The target was the RlpA-like protein double-psi beta-barrel domain-containing protein from Dothideomycetes.

Target sequence: MAASGTEYSGDLTWYDVGLGACGLTSVDGDHIVAISHVIFDAYSTGNPNTNPLCGKYVTITGKDGQAYQAKVVDRCVGCAEADLDLSHEFFNSVTSNGDGRVAGMSWTWN

Starting binder sequence: MRELAKRVLEKLIELQPEDFEDYSADDFEILSFEEEGGRYRLLVRDKKGDIYIFRIAPHYKGKYKVRIIDEYGNTYNFEIPRQ

This is the structural model for those sequences.
Amino acid sequence: MAASGTEYSGDLTWYDVGLGACGLTSVDGDHIVAISHVIFDAYSTGNPNTNPLCGKYVTITGKDGQAYQAKVVDRCVGCAEADLDLSHEFFNSVTSNGDGRVAGMSWTWN
Amino acid sequence: MRELAKRVLEKLIELQPEDFEDYSADDFEILSFEEEGGRYRLLVRDKKGDIYIFRIAPHYKGKYKVRIIDEYGNTYNFEIPRQ
């Protein structure tokens, strides 16, 4: 498991989901995440579909104080290390209808 | 559309220098594009012959969200800021 016990703080935003780096196709509202290339590429195997982080889960503390689970399916090159990119409806839930990008969101690996 | 595509390519090269060392936007050729509801889908080929699908969509505060996937499954997701 990558980053066991590490707590991250970063920006959350959303993207138009579809076929991702992990070889899975996602639709809006799915509880999925694209993680930064900084983290994703550290575990590169040469084939993004076989990255060992694919299918792993993170837990995000939402603006409402609730825990939200998200499965890693994709890679974000515009993200700082601890930033997360979510499906749009899921982002709205996690951020209590935040405006496109919400800073200071805490998350950890499961 | 040509100008937007150039902005996208320049940002891609900036964000992923290890993949695009010594590239410029001119090293990419737009093979086709579709536009629907302010969203763009481009088929792009680079100087090495690699093929990419670009999806460019409106995002918050007038930005664009860009989603690129190459033929090997690599993805490049990022924003293009407002001017």

All structures and binding outcomes described here were computed rather than measured.

## Round 1

The binder swaps p.Ala57Tyr and p.Asn77Glu were together predicted to be harmful, so the starting design remained the incumbent. Tyrosine reached target Trp14, Tyr15 and Asp16, where alanine had only grazed Asp16. Glu77, however, lost asparagine's hydrogen bond to the target Arg75 backbone and its backbone pairing with target Val77 and Gly78, although it still touched Val77 and bonded to Gly78. Weaker pairing may have outweighed the added packing.

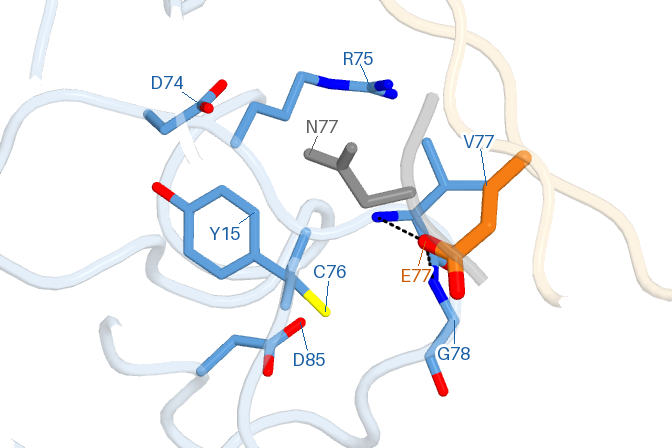
The p.Asn77Glu swap near target Arg75, Cys76, Val77 and Gly78, with the old side chain gray, the new one orange and target residues blue. In every panel, a dashed line is a polar contact in that particular model; the description keeps to bonds found in a majority of the models.

## Round 2

With p.Gly73Leu and p.Asn74Ile, the modelled interaction got much weaker. Both original residues lay at the fringe of the interface, brushing target Pro48, and the variant could not be placed reliably. Two bulky side chains may have crowded this edge or distorted the binder's strand.

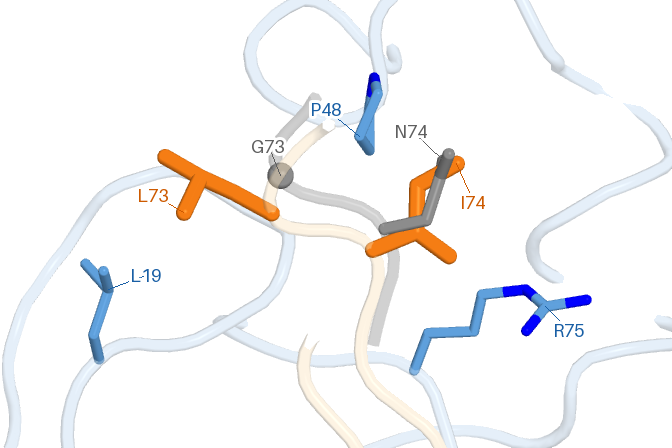
The p.Gly73Leu and p.Asn74Ile swaps with target Leu19, Pro48 and Arg75.

## Round 3

The pair p.Gly62Asp and p.Tyr72Asn was predicted to be harmless but no improvement, and was not kept. Binder position 62 made no lasting contact, and either residue at 72 only skimmed target Pro48. Binder Arg67 lost its hydrogen bond to the target Asp16 backbone at no evident cost.

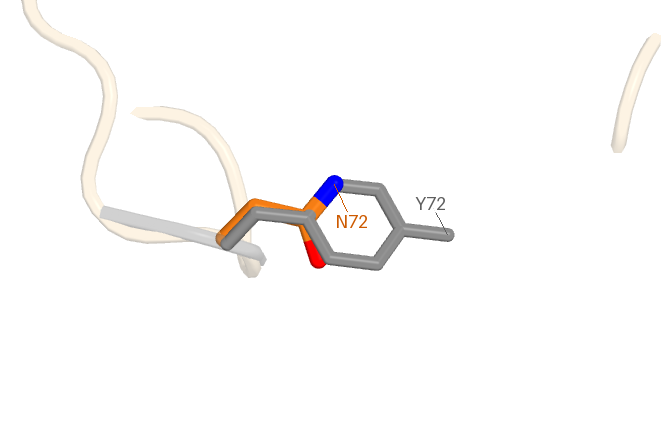
The p.Tyr72Asn swap, with no target residue close enough to draw.

## Round 4

Combining p.Tyr60His with p.Lys65Phe was expected to hurt badly. Binder Tyr60 had rested against target Gly100 and Arg101, while Lys65 had hydrogen-bonded to the target Trp14 backbone, packed against Tyr15 and formed a salt bridge with Asp85. Phenylalanine can supply neither polar interaction, which may explain why no convincing complex emerged.

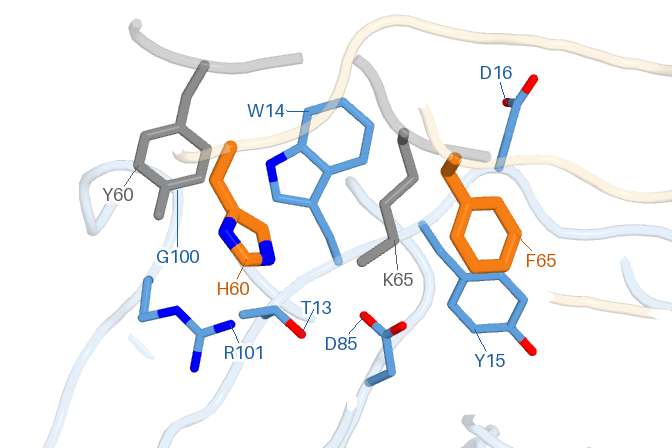
The p.Tyr60His and p.Lys65Phe swaps with target Trp14, Tyr15, Asp85, Gly100 and Arg101.

## Round 5

A variant carrying p.Tyr60Gln and p.Lys65Val was predicted to bind far more weakly, and its placement was uncertain. Glutamine lacks tyrosine's broad ring, and valine is too short and nonpolar to pair with target Asp85. As in round 4, the two losses could not be separated.

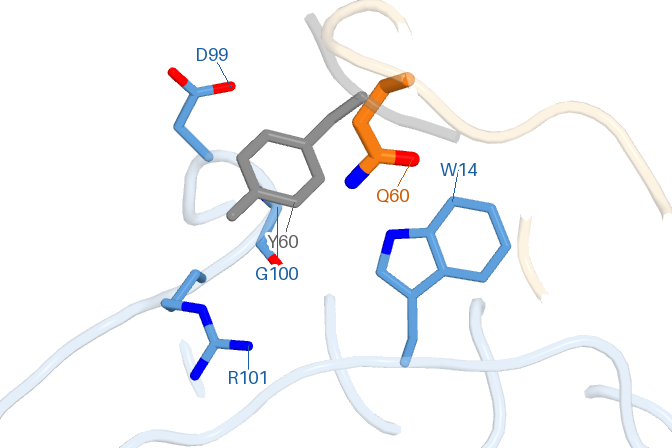
The p.Tyr60Gln swap with target Trp14, Asp99, Gly100 and Arg101.

## Round 6

The swaps p.Ser24Thr and p.Ile51Leu left the modelled interaction essentially unchanged and were not retained. Both were conservative changes, in a binder loop and strand respectively, and neither position engaged the target before or after.

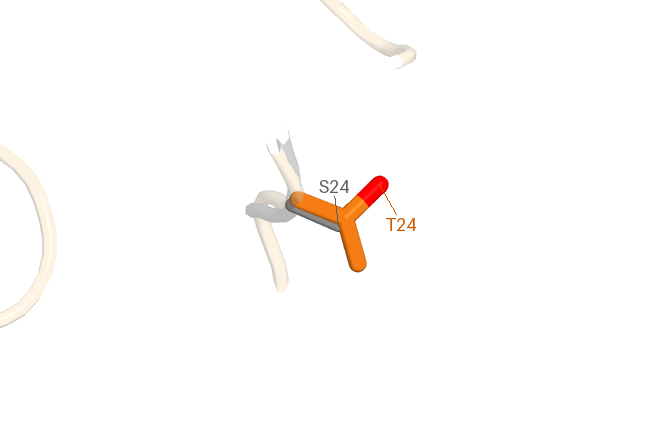
The p.Ser24Thr swap, with no target residue within drawing range.

## Round 7

Introducing p.Leu15Ile and p.Tyr60Arg was predicted to be very harmful. Leu15, in the binder's helix, had packed against target Val77, and Tyr60 against target Arg101. Arginine there could repel Arg101, but without a dependable model of the complex neither swap could be singled out.

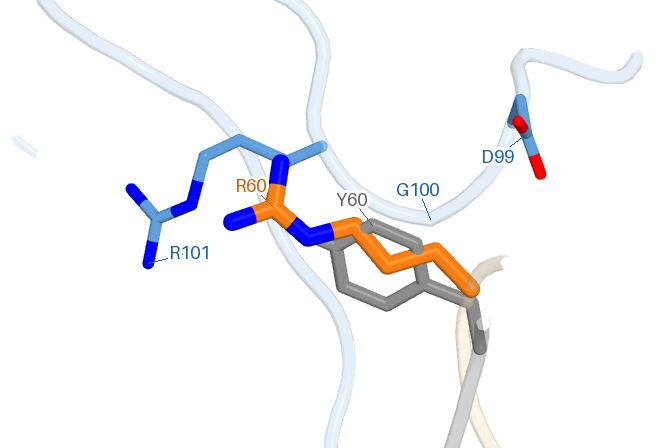
The p.Tyr60Arg swap with target Asp99, Gly100 and Arg101.

## Round 8

With p.Asp19Glu and p.Arg67His, the design was predicted to bind far more tightly and became the incumbent. Binder position 19 stayed clear of the target. Arg67 had formed a salt bridge with target Asp74 and hydrogen bonds to the Asp16 and Leu19 backbones. His67 gave these up, but still packed against target Tyr15 and hydrogen-bonded to Asp74.

Meanwhile, binder Arg55 gained a salt bridge and a hydrogen bond with target Asp16, and binder Tyr60 extended its packing to target Asp99. The compact histidine may have made room for Arg55, although neither swap was tested alone.

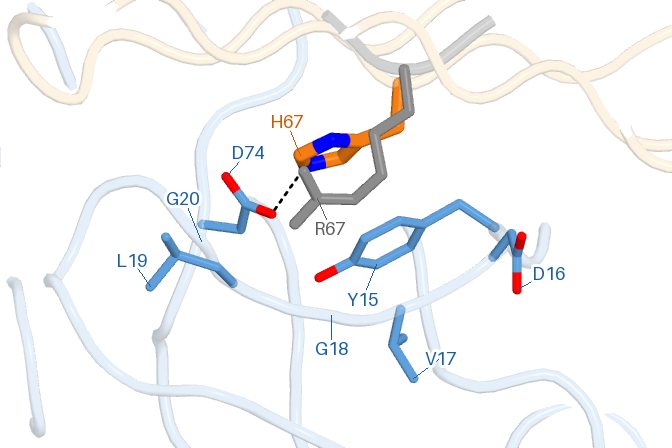
The p.Arg67His swap with target Tyr15, Asp16, Gly18, Leu19 and Asp74.

## Round 9

The modelled interaction got much weaker with p.Ser24Thr and p.Tyr60Arg. Arg60 replaced tyrosine's packing along target Asp99, Gly100 and Arg101 with a positive charge beside Arg101, and binder Gln16 lost its hold on target Arg75 and Val77. Because p.Ser24Thr made no contact and had been tolerated in round 6, the arginine was the likely cause.

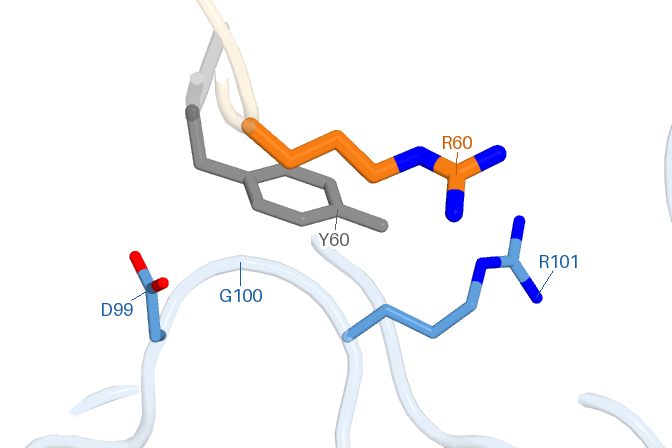
The p.Tyr60Arg swap beside target Asp99, Gly100 and Arg101.

## Round 10

Together, p.Pro58Thr and p.Glu79Lys were expected to hurt severely. Binder Pro58 had only brushed target Trp14, whereas Glu79 had formed a salt bridge with target Arg101. No reliable complex was obtained; charge reversal near Arg101, loss of proline's backbone restraint, or both could have been responsible.

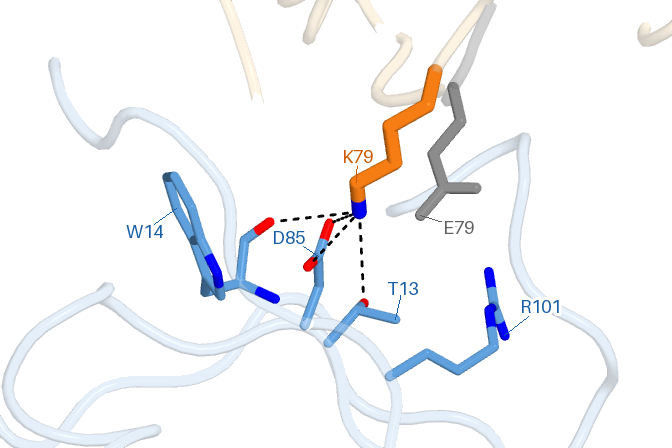
The p.Glu79Lys swap with target Thr13, Trp14, Asp85 and Arg101.

## Round 11

The combination of p.Leu15Ile and p.Ala57Asp was predicted to be strongly harmful. Ile15 preserved the packing against target Val77, but Asp57 put a negative charge against target Asp16, where alanine had packed without one. Binder Gln16 and Thr75 also lost contacts. Repulsion was a plausible cause, though the isoleucine may have contributed.

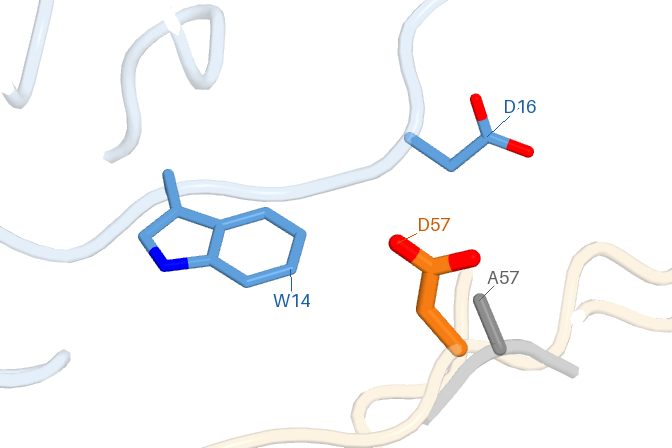
The p.Ala57Asp swap with target Trp14 and Asp16.

## Round 12

The swaps p.Arg39Lys and p.Glu79Gly were predicted to be harmless, with no gain to carry forward. Lysine maintained arginine's salt bridge with target Asp16 and added packing there, while glycine gave up the bridge to target Arg101. That bridge therefore seemed dispensable, and its loss alone was unlikely to explain round 10.

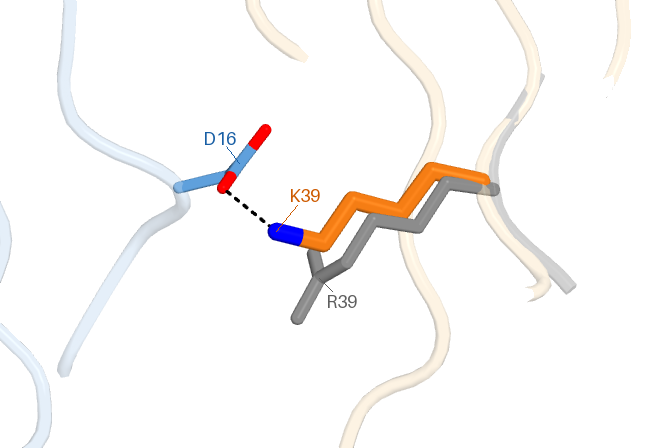
The p.Arg39Lys swap with target Asp16.

## Round 13

A design with p.Arg55Tyr and p.Gly73Ser was predicted to bind much more weakly. Serine gained packing against target Pro48 and a hydrogen bond to Asn49, but tyrosine retained none of Arg55's bonds to target Asp16. Binder His67 also exchanged its bond to target Asp74 for one to the Leu19 backbone. Losing the partners of both aspartates probably outweighed the peripheral gains.

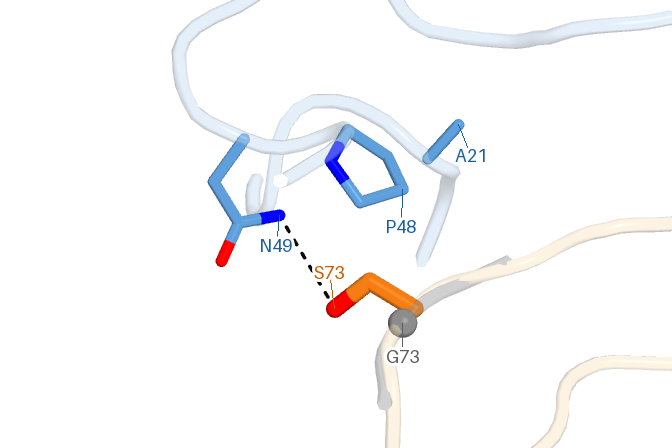
The p.Gly73Ser swap with target Ala21, Pro48 and Asn49.

## Round 14

The pair p.Ala57Val and p.Tyr72Phe was expected to help, and both swaps entered the incumbent. Valine kept alanine's packing against target Asp16 and also reached Trp14, while Phe72 only grazed target Asn47 and Pro48. A slightly larger, uncharged side chain at binder position 57 plausibly filled space beside the tryptophan ring, though its effect was not isolated.

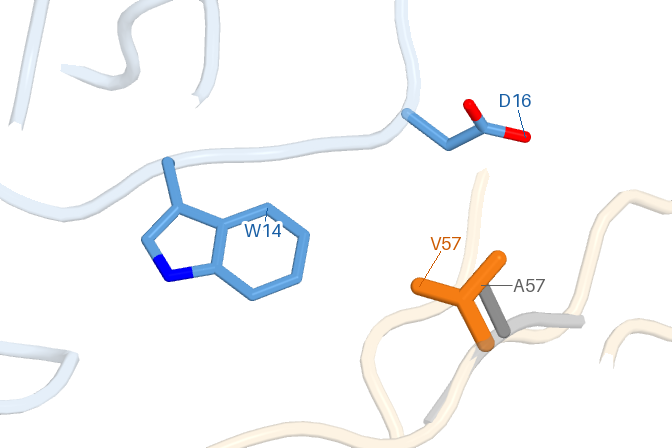
The p.Ala57Val swap with target Trp14 and Asp16.

## Round 15

With p.Leu42Tyr and p.Tyr60Arg, the modelled interaction weakened sharply. Binder position 42 touched the target in neither form. Arg60 still packed against target Gly100 and Arg101, but lost Asp99 and brought like charges together. Binder Leu15 and Gln16 also came away from target Val77, and new contacts around target Asp16 evidently did not compensate.

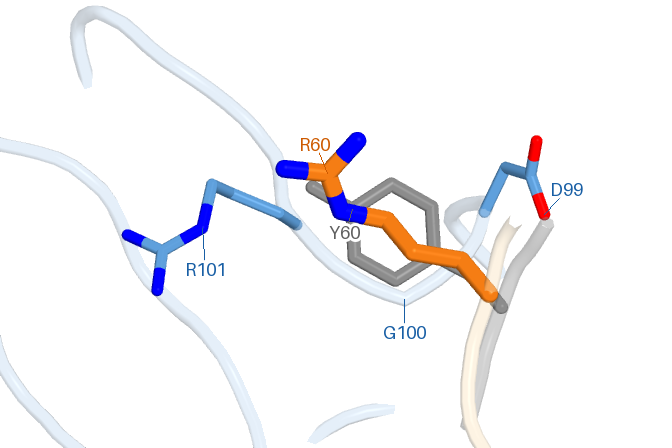
The p.Tyr60Arg swap near target Asp99, Gly100 and Arg101.

## Round 16

Pairing p.Lys65Val with p.Glu79Trp was predicted to be highly harmful, and gave no trustworthy complex. Valine could not reproduce lysine's bonds to target Trp14 and Asp85. Since removing binder Glu79 had been tolerated in round 12, the loss of lysine or the bulk of tryptophan was the likelier explanation.

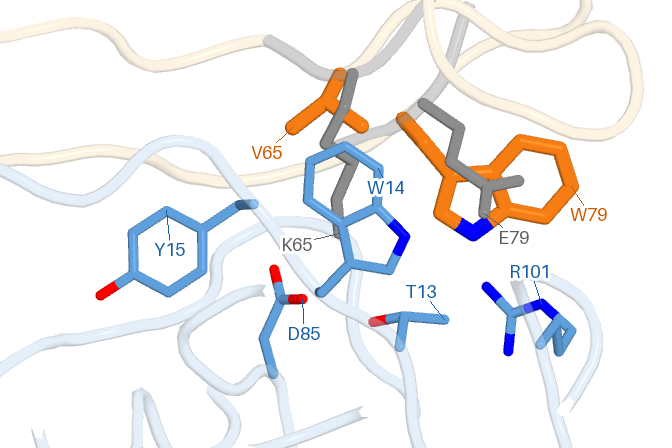
The p.Lys65Val and p.Glu79Trp swaps with target Trp14, Tyr15, Asp85 and Arg101.

## Round 17

The swaps p.Asn74Pro and p.Asn77Leu were expected to hurt greatly. Binder Asn77 had packed against target Tyr15 and Cys76 and paired through its backbone with target Val77 and Gly78. Proline lacks a backbone NH and may have distorted this same binder strand, while leucine may have fitted poorly. The complex was too uncertain to distinguish these possibilities.

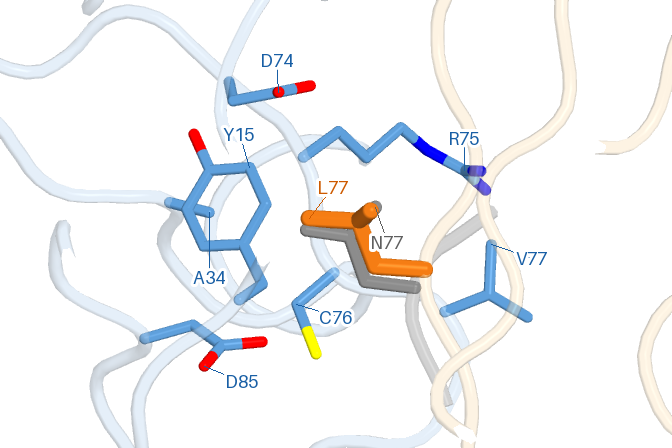
The p.Asn77Leu swap with target Tyr15, Arg75, Cys76 and Val77.

## Round 18

The variant with p.Asp22Gly and p.Tyr60Arg was predicted to bind far more weakly. Binder loop position 22 stayed off the interface. Arg60 lost tyrosine's contact with target Gly100 and again sat near Arg101, while binder Phe78 left target Val77. The same result with several different partner swaps pointed to the arginine.

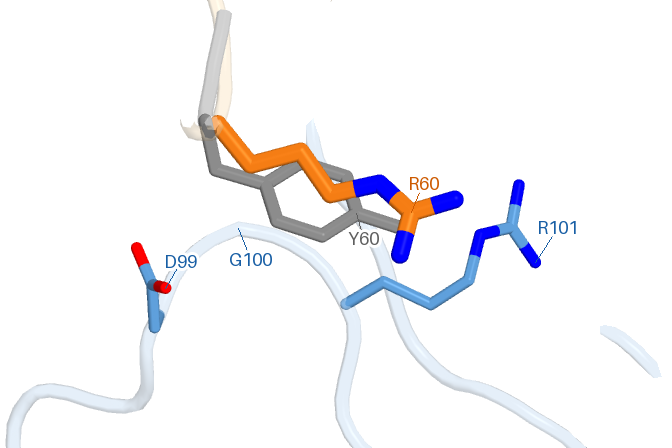
The p.Tyr60Arg swap alongside target Asp99, Gly100 and Arg101.

## Round 19

Finally, p.Lys6Arg and p.Ile51Leu were predicted to be neutral and were not adopted. Both preserved side-chain character at binder positions that made no sustained contact with the target.

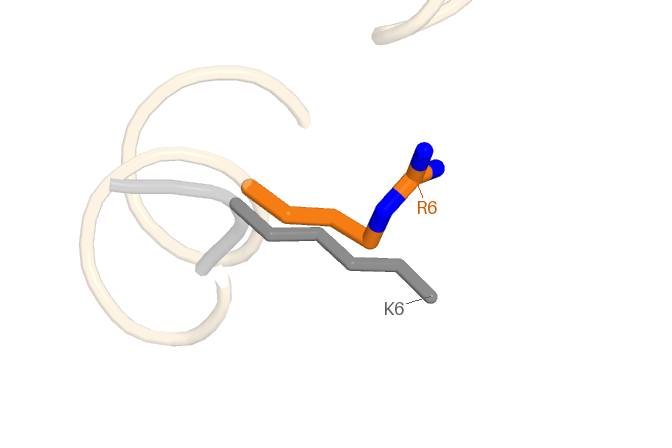
The p.Lys6Arg swap, with no target residue near enough to show.

## The resulting design

The best design came from round 14 and carried p.Asp19Glu, p.Ala57Val, p.Arg67His and p.Tyr72Phe. It was predicted to bind far more tightly than the starting design, with a confidently modelled interface.

Final binder sequence: MRELAKRVLEKLIELQPEEFEDYSADDFEILSFEEEGGRYRLLVRDKKGDIYIFRIVPHYKGKYKVHIIDEFGNTYNFEIPRQ

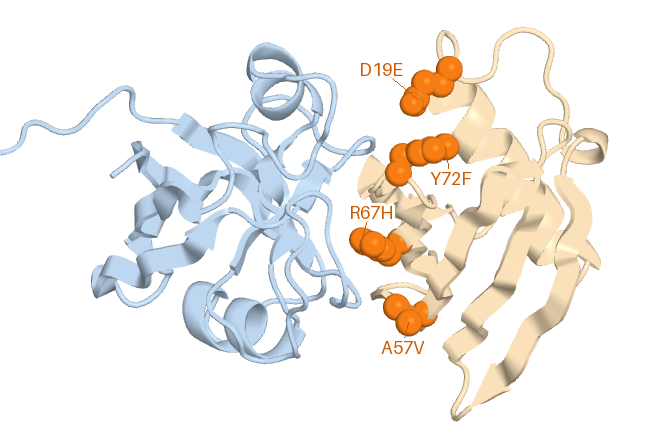
The final complex, with the target pale blue, the binder pale orange and side chains that differ from the start as orange spheres.

The predictions favored a binder strand, from Thr75 to Phe78, that paired with the backbone of target Arg75, Val77 and Gly78, while binder Leu15, Gln16, Tyr76 and Phe78 covered target Val77. They also favored a partner for each of three target aspartates: binder Arg55 and a positive residue at 39 for Asp16, Lys65 for Asp85, and a compact hydrogen-bonding histidine at 67 for Asp74. A small hydrophobic residue such as valine suited binder position 57, beside target Trp14, and tyrosine suited position 60, along target Asp99 to Arg101.

The predictions disfavored like charges, namely a positive side chain facing target Arg101 or a negative one facing target Asp16. Every variant that replaced binder Arg55, Tyr60, Lys65, Gly73, Asn74 or Asn77 also fared worse, although always alongside a second swap. Binder Glu79's salt bridge appeared optional, and conservative changes away from the interface generally offered little.